# Editing a nanobody against PRTRC system protein C

Target, PRTRC system protein C from Mucilaginibacter: MKVNILKRVFLHKENGQDIRLTDPNEAFTIADVQHFYAGTYPVLTNAKIIGPDIRDDEMQYRFESTMGTKG

Starting nanobody, numbered sequentially along the chain: QVQLQESGGGLVQAGGSLRLSCAASGTIGSLYIMGWYRQAPGKERELVASIDSNGYTYYADSVKGRFTISRDNAKNTVYLQMNSLKPEDTAVYYCAVDDFVPDRDGYKNTYWGQGTQVTVSS

Predicted complex (target, then binder):
């Protein structure tokens, strides 16, 4: 039985702008999501996961890399 | 547009094996997930297994150790090897492709095959 959970959204800051990454699948763990996107955004491979932060009826997770937003 | 063609379903006795295939045609982007869902009568469609554009796999707990997903990149085809089949695996199995739009609003496009019946008798 699925609990009524807010939609997950994943944020990654690039060039000072938040990029919103859709949840690939509700069954994926946060680590699975990180691995999925690391193929496109290699800086996420070792990123720290911050959250969730509940905003705008969303459960927001932020990937925070040591390489950050390079400008 | 992506079109999906499943094959390999059928009737098999419990403990048996089947191999499903799903050939994708059309244009798929560089970030995607290909996978298999199943739906038994009266139940919701559930994700069974998936493989992404980087080769990473996911399996539902109910099939771990019994099912294996793989992909032939040259043929743009995904396979589901189903071993040690049980009557509760009986369902219509659907191939799906989630093609992710990397730049805006977190959109993905999902394409579905027409399904292939798997029936496992005791």
């Amino acid at each position: 039985m699925k609990v009524n959970i807010l939609k997950r959204v994943f944020l990654h800051k690039e060039n000072g702008q938040d990029i919103r990454l859709t949840d690939p699948n509700e069954a994926f763990t946060i680590a699975d999501v990180q691995h999925f996107y690391a193929g496109t955004y290699p800086v996420l491979t070792n990123a720290k996961i911050i959250g969730p932060d509940i905003r705008d009826d969303e459960m927001q997770y932020r990937f925070e890399s040591t390489m950050g937003t390079k400008g | 547009q992506v079109q999906l063609q499943e094959s390999g379903g059928g009737l098999v006795q419990a403990g048996g094996s089947l191999r499903l295939s799903c050939a994708a045609s059309g244009t798929i982007g560089s970030l995607y997930i290909m996978g298999w869902y199943r739906q038994a009568p009266g139940k919701e469609r559930e994700l069974v297994a998936s493989i992404d554009s980087n080769g990473y796999t996911y399996y539902a707990d109910s099939v771990k150790g019994r099912f294996t997903i793989s992909r032939d990149n040259a043929k743009n085809t995904v396979y589901l090897q189903m071993n040690s089949l049980k009557p509760e695996d009986t369902a219509v199995y659907y191939c799906a492709v989630d093609d992710f739009v990397p730049d805006r609003d977190g959109y993905k496009n999902t394409y579905w095959g027409q399904g292939t019946q798997v029936t496992v008798s005791s």

Every structure, and every verdict on whether binding rose, fell or held, was computed rather than measured.

## 1. Y58S + G106S

In the starting template, Y58 of CDR2 lay against target A27 and F28, and G106 of CDR3 made a backbone hydrogen bond to target T22. The pair was evaluated for binding, and the predicted call was neutral, so the template was retained.

S58 had no lasting contact, whereas S106 hydrogen-bonded to the backbone of target R20 and T22 and packed against L21. Binder R104 gained a hydrogen bond to target Q17, and binder D105 a salt bridge to R20. These gains may have offset the lost ring.

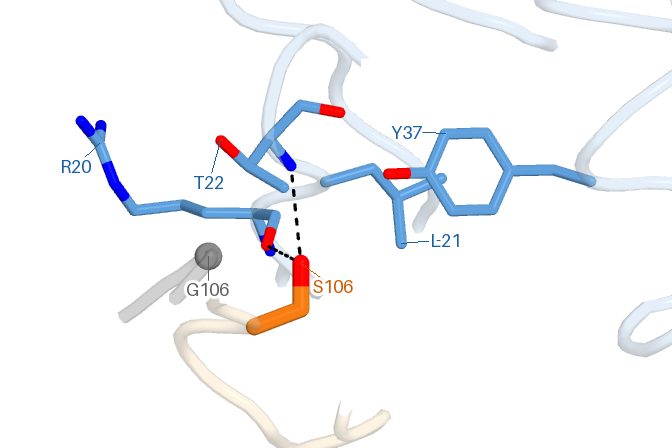
G106S beside target R20, L21, T22 and Y37, with the old side chain gray, the new one orange and target residues blue. Here and below, any dashes link polar atoms that lie close in one sampled model; the text follows the consensus of the predictions, so the two can differ.

## 2. Y32L

Y32 of CDR1 only grazed target F36. This candidate was classified as affinity-reducing in the prediction.

It could not be docked with confidence. So light a contact hardly explained the loss, and the tyrosine may instead have supported the binder's own loops.

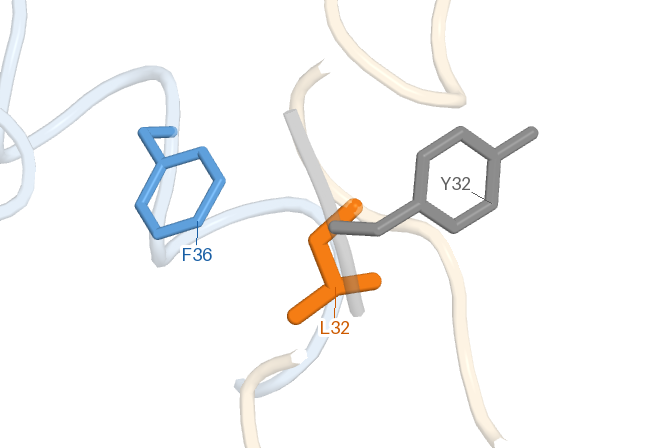
Y32L near target F36.

## 3. F100Y

F100 of CDR3 packed against target T22, P24 and F36. When modeled, tyrosine appeared to impair binding.

No reliable pose emerged. The edit added only a hydroxyl, which suggested a snug, largely nonpolar site with little room for a polar group.

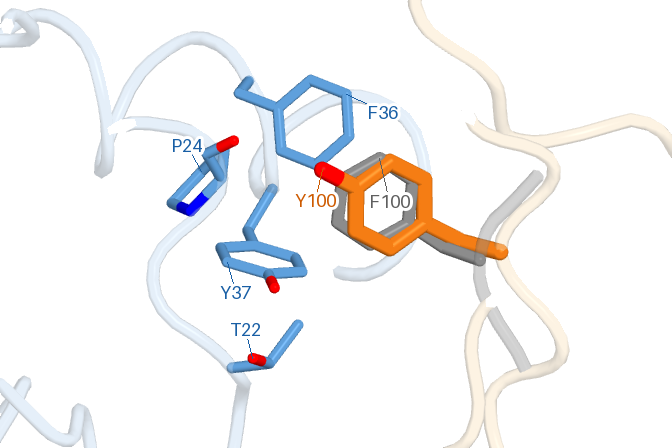
F100Y laid onto the template's pose, with target T22, P24, F36 and Y37.

## 4. I33S + F100P

I33 of CDR1 rested on target F28 and F36, the latter shared with binder F100. Applied together, the edits were predicted to be detrimental.

The candidate's placement was uncertain. Both edits removed hydrophobic surface around target F36, and proline also restricts the backbone, but their effects could not be separated.

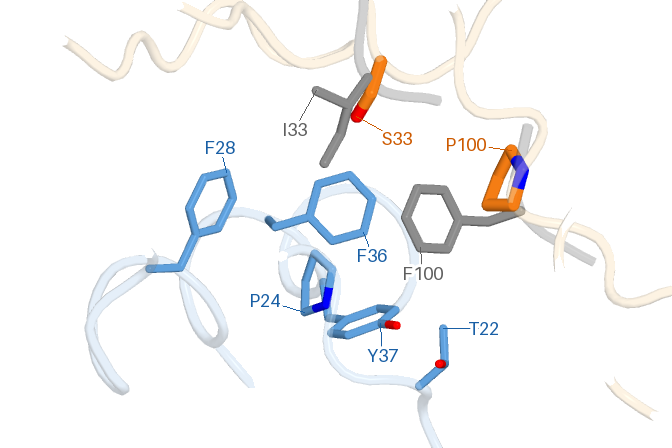
I33S + F100P laid onto the template's pose, with target P24, F28 and F36 among the neighbors.

## 5. F100W

This edit enlarged the ring that met target T22, P24 and F36. The computed call was unfavorable.

Again there was no dependable pose. Aromatic character alone was apparently insufficient, and the indole was probably too bulky for the site.

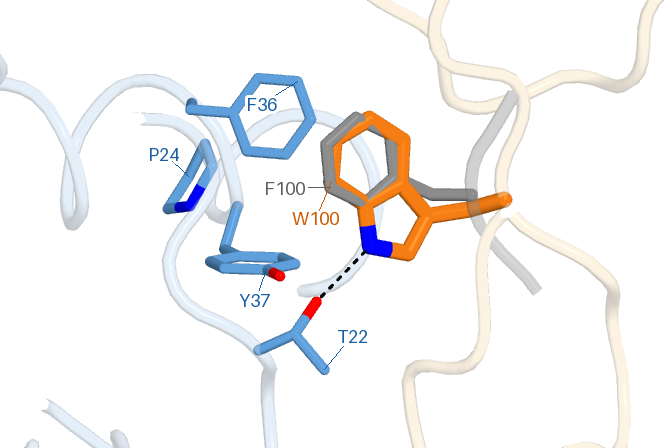
F100W with target T22, P24, F36 and Y37.

## 6. Y56H + P102I

Y56 of CDR2 brushed target H35, while P102 of CDR3 had no consistent partner. The predicted classification was strongly affinity-enhancing, and this candidate became the template.

H56 packed against target H35, I102 reached target Y37 and Y41, and binder G106 gained a backbone hydrogen bond with target R20. Isoleucine plausibly covered aromatic surface that proline had left unused, while the smaller histidine ring may have fitted more closely. Neither edit was tested alone.

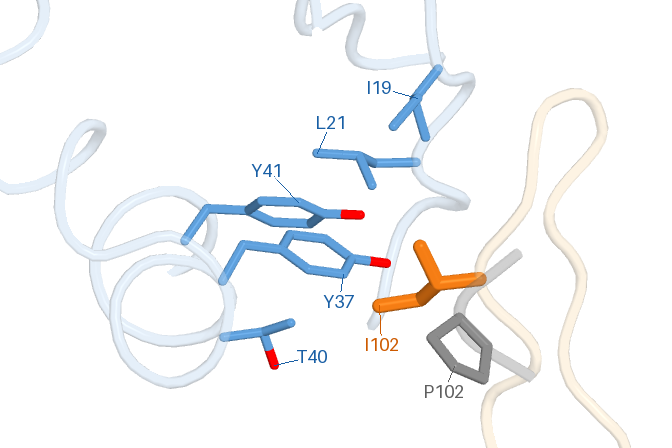
P102I among target I19, L21, Y37, T40 and Y41.

## 7. I33M + F100L

In the new template, I33 and F100 still shared target F36, with I33 also on F28 and F100 on T22 and P24. In the model, the pair appeared to impair binding severely.

No convincing complex formed. Both replacements were hydrophobic, so shape probably mattered at one or both positions.

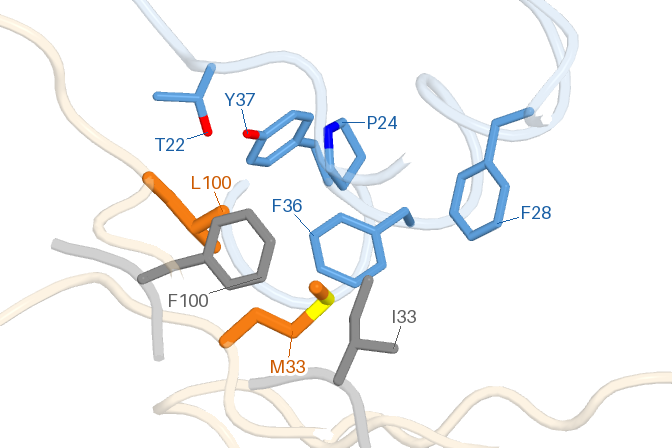
I33M + F100L with target T22, P24, F28, F36 and Y37.

## 8. F100I

Here a branched aliphatic side chain replaced the ring contacting target T22, P24 and F36. The edit was predicted to be detrimental to binding.

I100 kept all three partners and added target Y37. Binder I33 also reached target P24, and binder I102 reached L21. The added contacts did not explain the decline, though a flat ring may have matched this surface better.

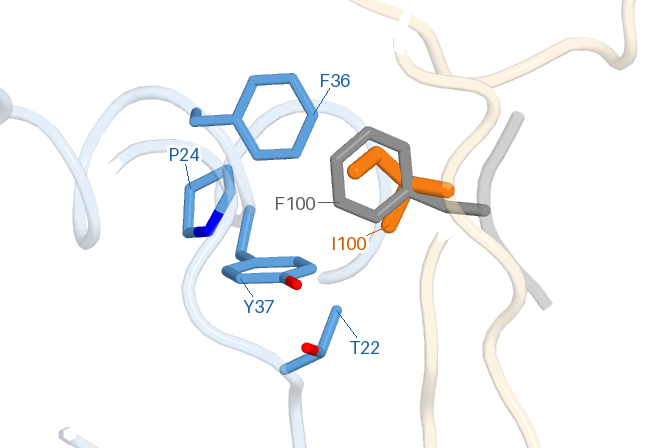
F100I with target T22, P24, F36 and Y37.

## 9. Y32N + N54D

Y32 lightly touched target F36, and N54 of CDR2 skimmed target F36 and G39. The computed call on the pair was strongly unfavorable.

The binder shifted, N32 held no steady contact, and D54 lay near target D53, another acidic residue. Charge repulsion, loss of the tyrosine, or both could have been responsible.

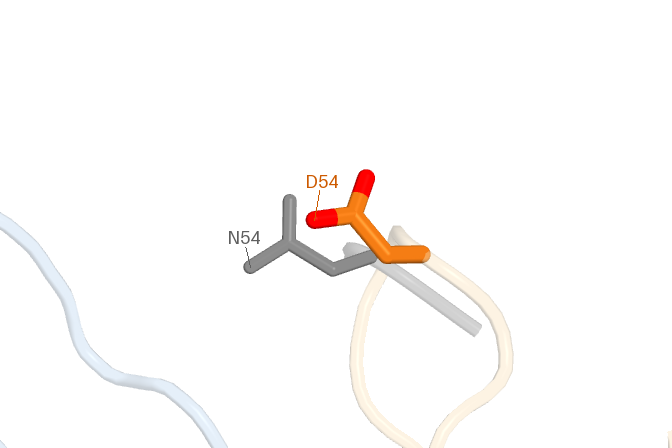
N54D with the template laid onto the candidate's pose and no target residue close enough to draw.

## 10. D103W + R104N

In CDR3, D103 grazed target I19 and R20, and R104 shared a backbone hydrogen bond with R20. The candidate was classified as affinity-neutral by prediction and was not adopted.

W103 remained just as peripheral, N104 kept the backbone bond, and binder D105 gained a salt bridge to target R20. A bond between backbones needs no particular side chain, which probably explained the tolerance at 104.

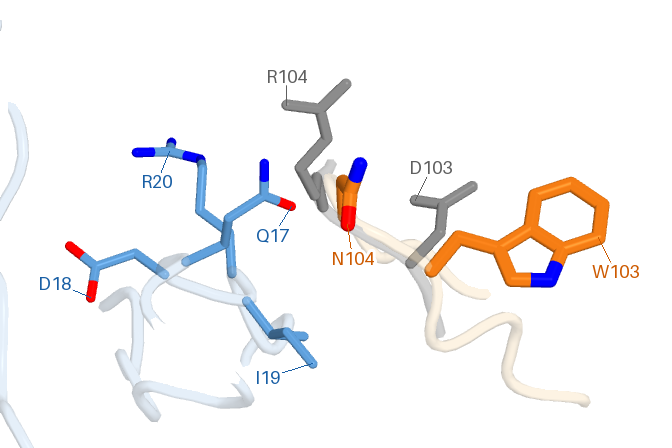
D103W + R104N beside target Q17, D18, I19 and R20.

## 11. D52L + D103Q

D52 of CDR2 lay against target F36, while D103 sat at the fringe of target I19 and R20. As modeled, the edits appeared to leave binding unaffected, and the template stood.

L52 contacted target F28 as well as F36, Q103 stayed marginal, and binder D105 again paired with target R20. Leucine seemed a natural partner for two phenylalanines, yet the added contacts brought no evident net gain.

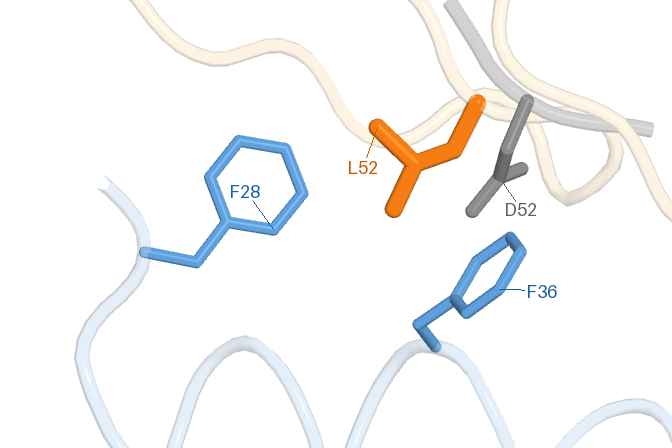
D52L beside target F28 and F36.

## 12. L31I

L31 of CDR1 packed against target F36 and Y37. Its isomer was predicted to be neutral for binding and was not carried forward.

I31 kept target F36 and traded Y37 for T40, apparently an even exchange along the same helix.

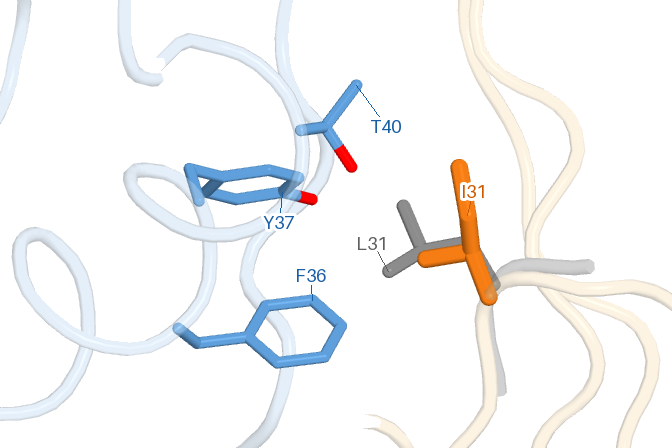
L31I with target F36, Y37 and T40.

## 13. I33D + D98A

I33 covered target F28 and F36, and D98 of CDR3 made glancing contact with target P24. The predicted verdict was strongly unfavorable.

The candidate found no trustworthy pose. Burying a carboxylate against two phenyl rings would be costly, although D98A may also have disturbed CDR3.

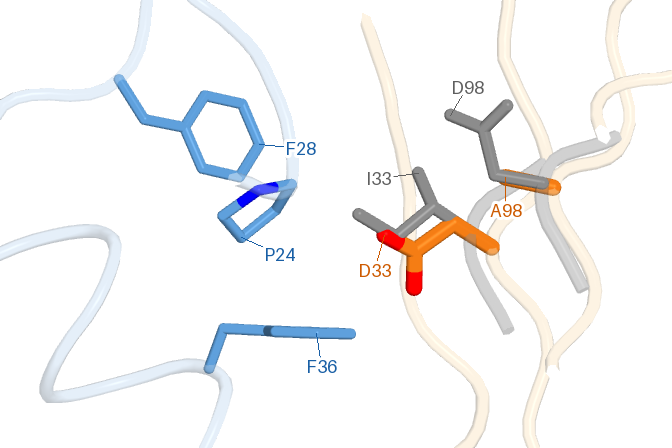
I33D + D98A laid onto the template's pose, with target P24, F28 and F36.

## 14. I33L

This edit changed only the branching of the side chain on target F28 and F36. Its computed classification was affinity-neutral, leaving the template unchanged.

L33 retained both partners and added target P24. Keeping the same size and hydrophobicity probably preserved the fit.

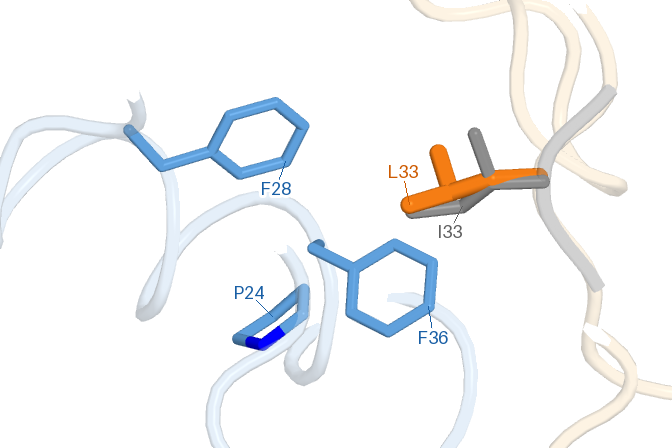
I33L with target P24, F28 and F36.

## 15. Y58W

In this template, Y58 packed only against target F28. Tryptophan appeared to enhance binding in the model, and the candidate became the template.

W58 spanned target A27 and F28 and hydrogen-bonded to target D32. The indole likely suited this spot because it offered both a broad face for packing and an NH donor for the carboxylate.

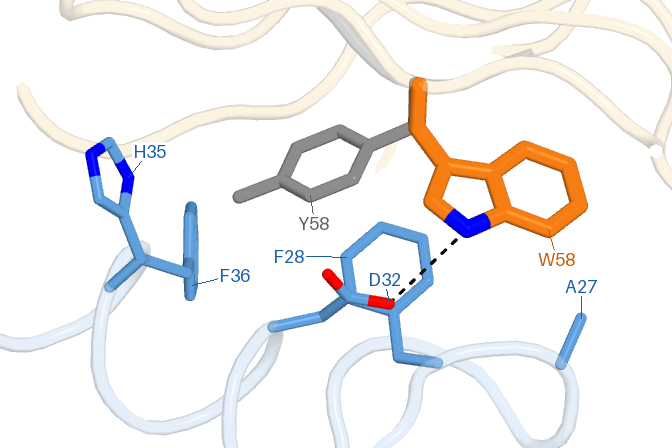
Y58W with target A27, F28, D32, H35 and F36.

## 16. F100G + Y107A

F100 contacted target T22, P24 and F36, whereas Y107, also in CDR3, just reached T22. Truncating both was predicted to be highly detrimental.

No credible pose remained. Glycine presumably emptied a central hydrophobic site and loosened the loop, though losing Y107 may have contributed.

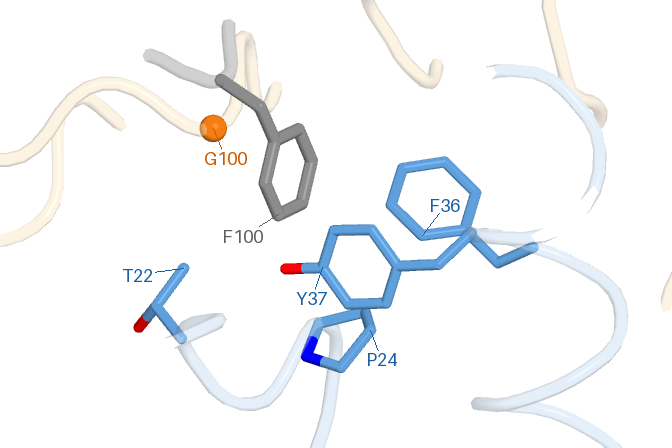
F100G laid onto the template's pose, with target T22, P24, F36 and Y37.

## 17. Y32A

Y32 still had only a faint contact with target F36. Alanine was evaluated there, and the computed call was strongly unfavorable.

The binder could not be placed reliably. All three candidates lacking this tyrosine had fared worse, consistent with a structural role that its target contacts did not reveal.

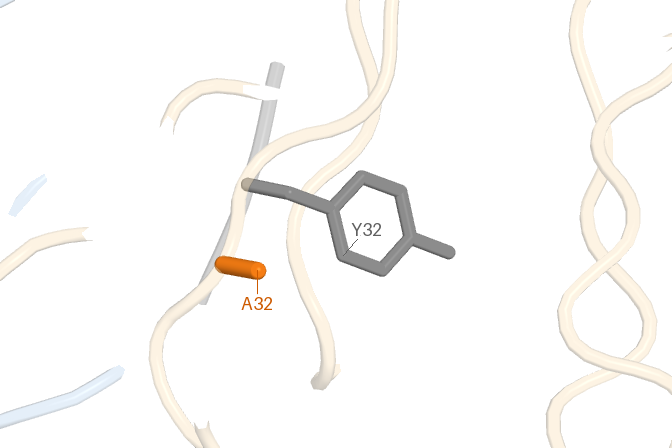
Y32A, with no target residue close enough to draw.

## 18. L31I + Y107I

L31 rested on target F36 and Y37, and Y107 brushed target T22. The predicted classification was affinity-reducing.

I31 again met target F36 and T40, while I107 had no stable contact. Because L31I alone had been neutral on the previous template, Y107I was the likelier cause, perhaps through poorer support of CDR3.

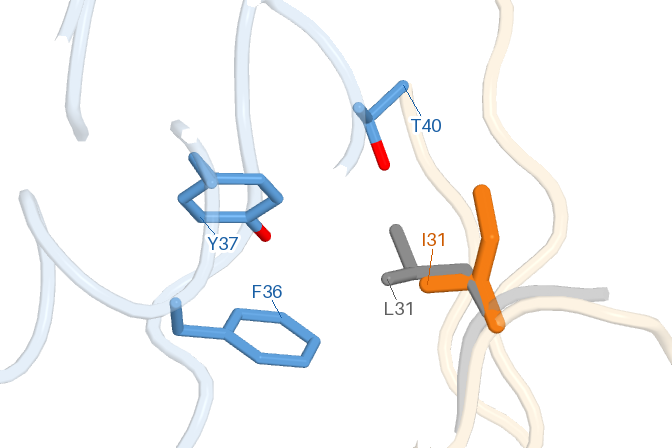
L31I with target F36, Y37 and T40.

## 19. H56Y + W58R

H56 packed against target H35, while W58 covered target A27 and F28 and hydrogen-bonded to D32. The modeled pair appeared to impair binding.

Y56 kept the packing on target H35 and added a hydrogen bond to it. R58 touched target F28 and D32 but lost A27 and the hydrogen bond, and formed no salt bridge despite its charge. Losing the indole was a plausible cause, though the reversion at 56 could have shared the blame.

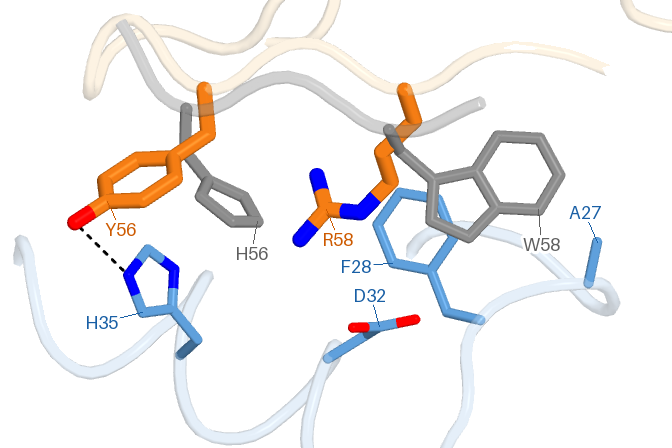
H56Y + W58R with target A27, F28, D32 and H35.

## What the predictions favored

The best design was candidate 15, carrying Y56H + Y58W + P102I: QVQLQESGGGLVQAGGSLRLSCAASGTIGSLYIMGWYRQAPGKERELVASIDSNGHTWYADSVKGRFTISRDNAKNTVYLQMNSLKPEDTAVYYCAVDDFVIDRDGYKNTYWGQGTQVTVSS

It was predicted to bind far better than the starting nanobody, with moderate confidence in the modeled interface.

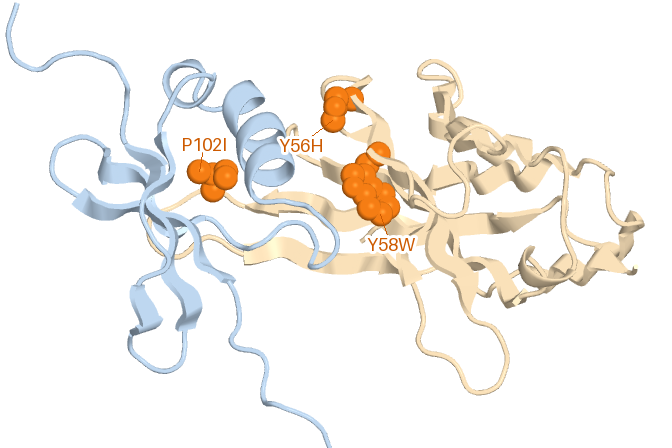
The final complex, with the target pale blue, the binder pale orange and the edited side chains as orange spheres.

The predictions favored hydrophobic cover around target F36: phenylalanine at binder position 100, and leucine or isoleucine at 31 and 33. Beyond this core, they favored tryptophan at 58 against target A27, F28 and D32, and the combination of histidine at 56 on target H35 with isoleucine at 102 on target Y37 and Y41.

Polar contacts completed the modeled interface. Binder R104, D105 and G106 engaged target R20 through backbone bonds and a salt bridge, with R104 also reaching Q17. Binder K108 hydrogen-bonded to the backbone of target P24, and the binder's framework Y37 to target N25. Positions 52, 103 and 104 tolerated the paired edits tried.

The predictions argued against replacing F100 or Y32, and probably Y107, even though the two tyrosines scarcely met the target. On the weaker evidence of paired edits, they also disfavored a polar or charged residue at 33, aspartate at 54 and arginine at 58.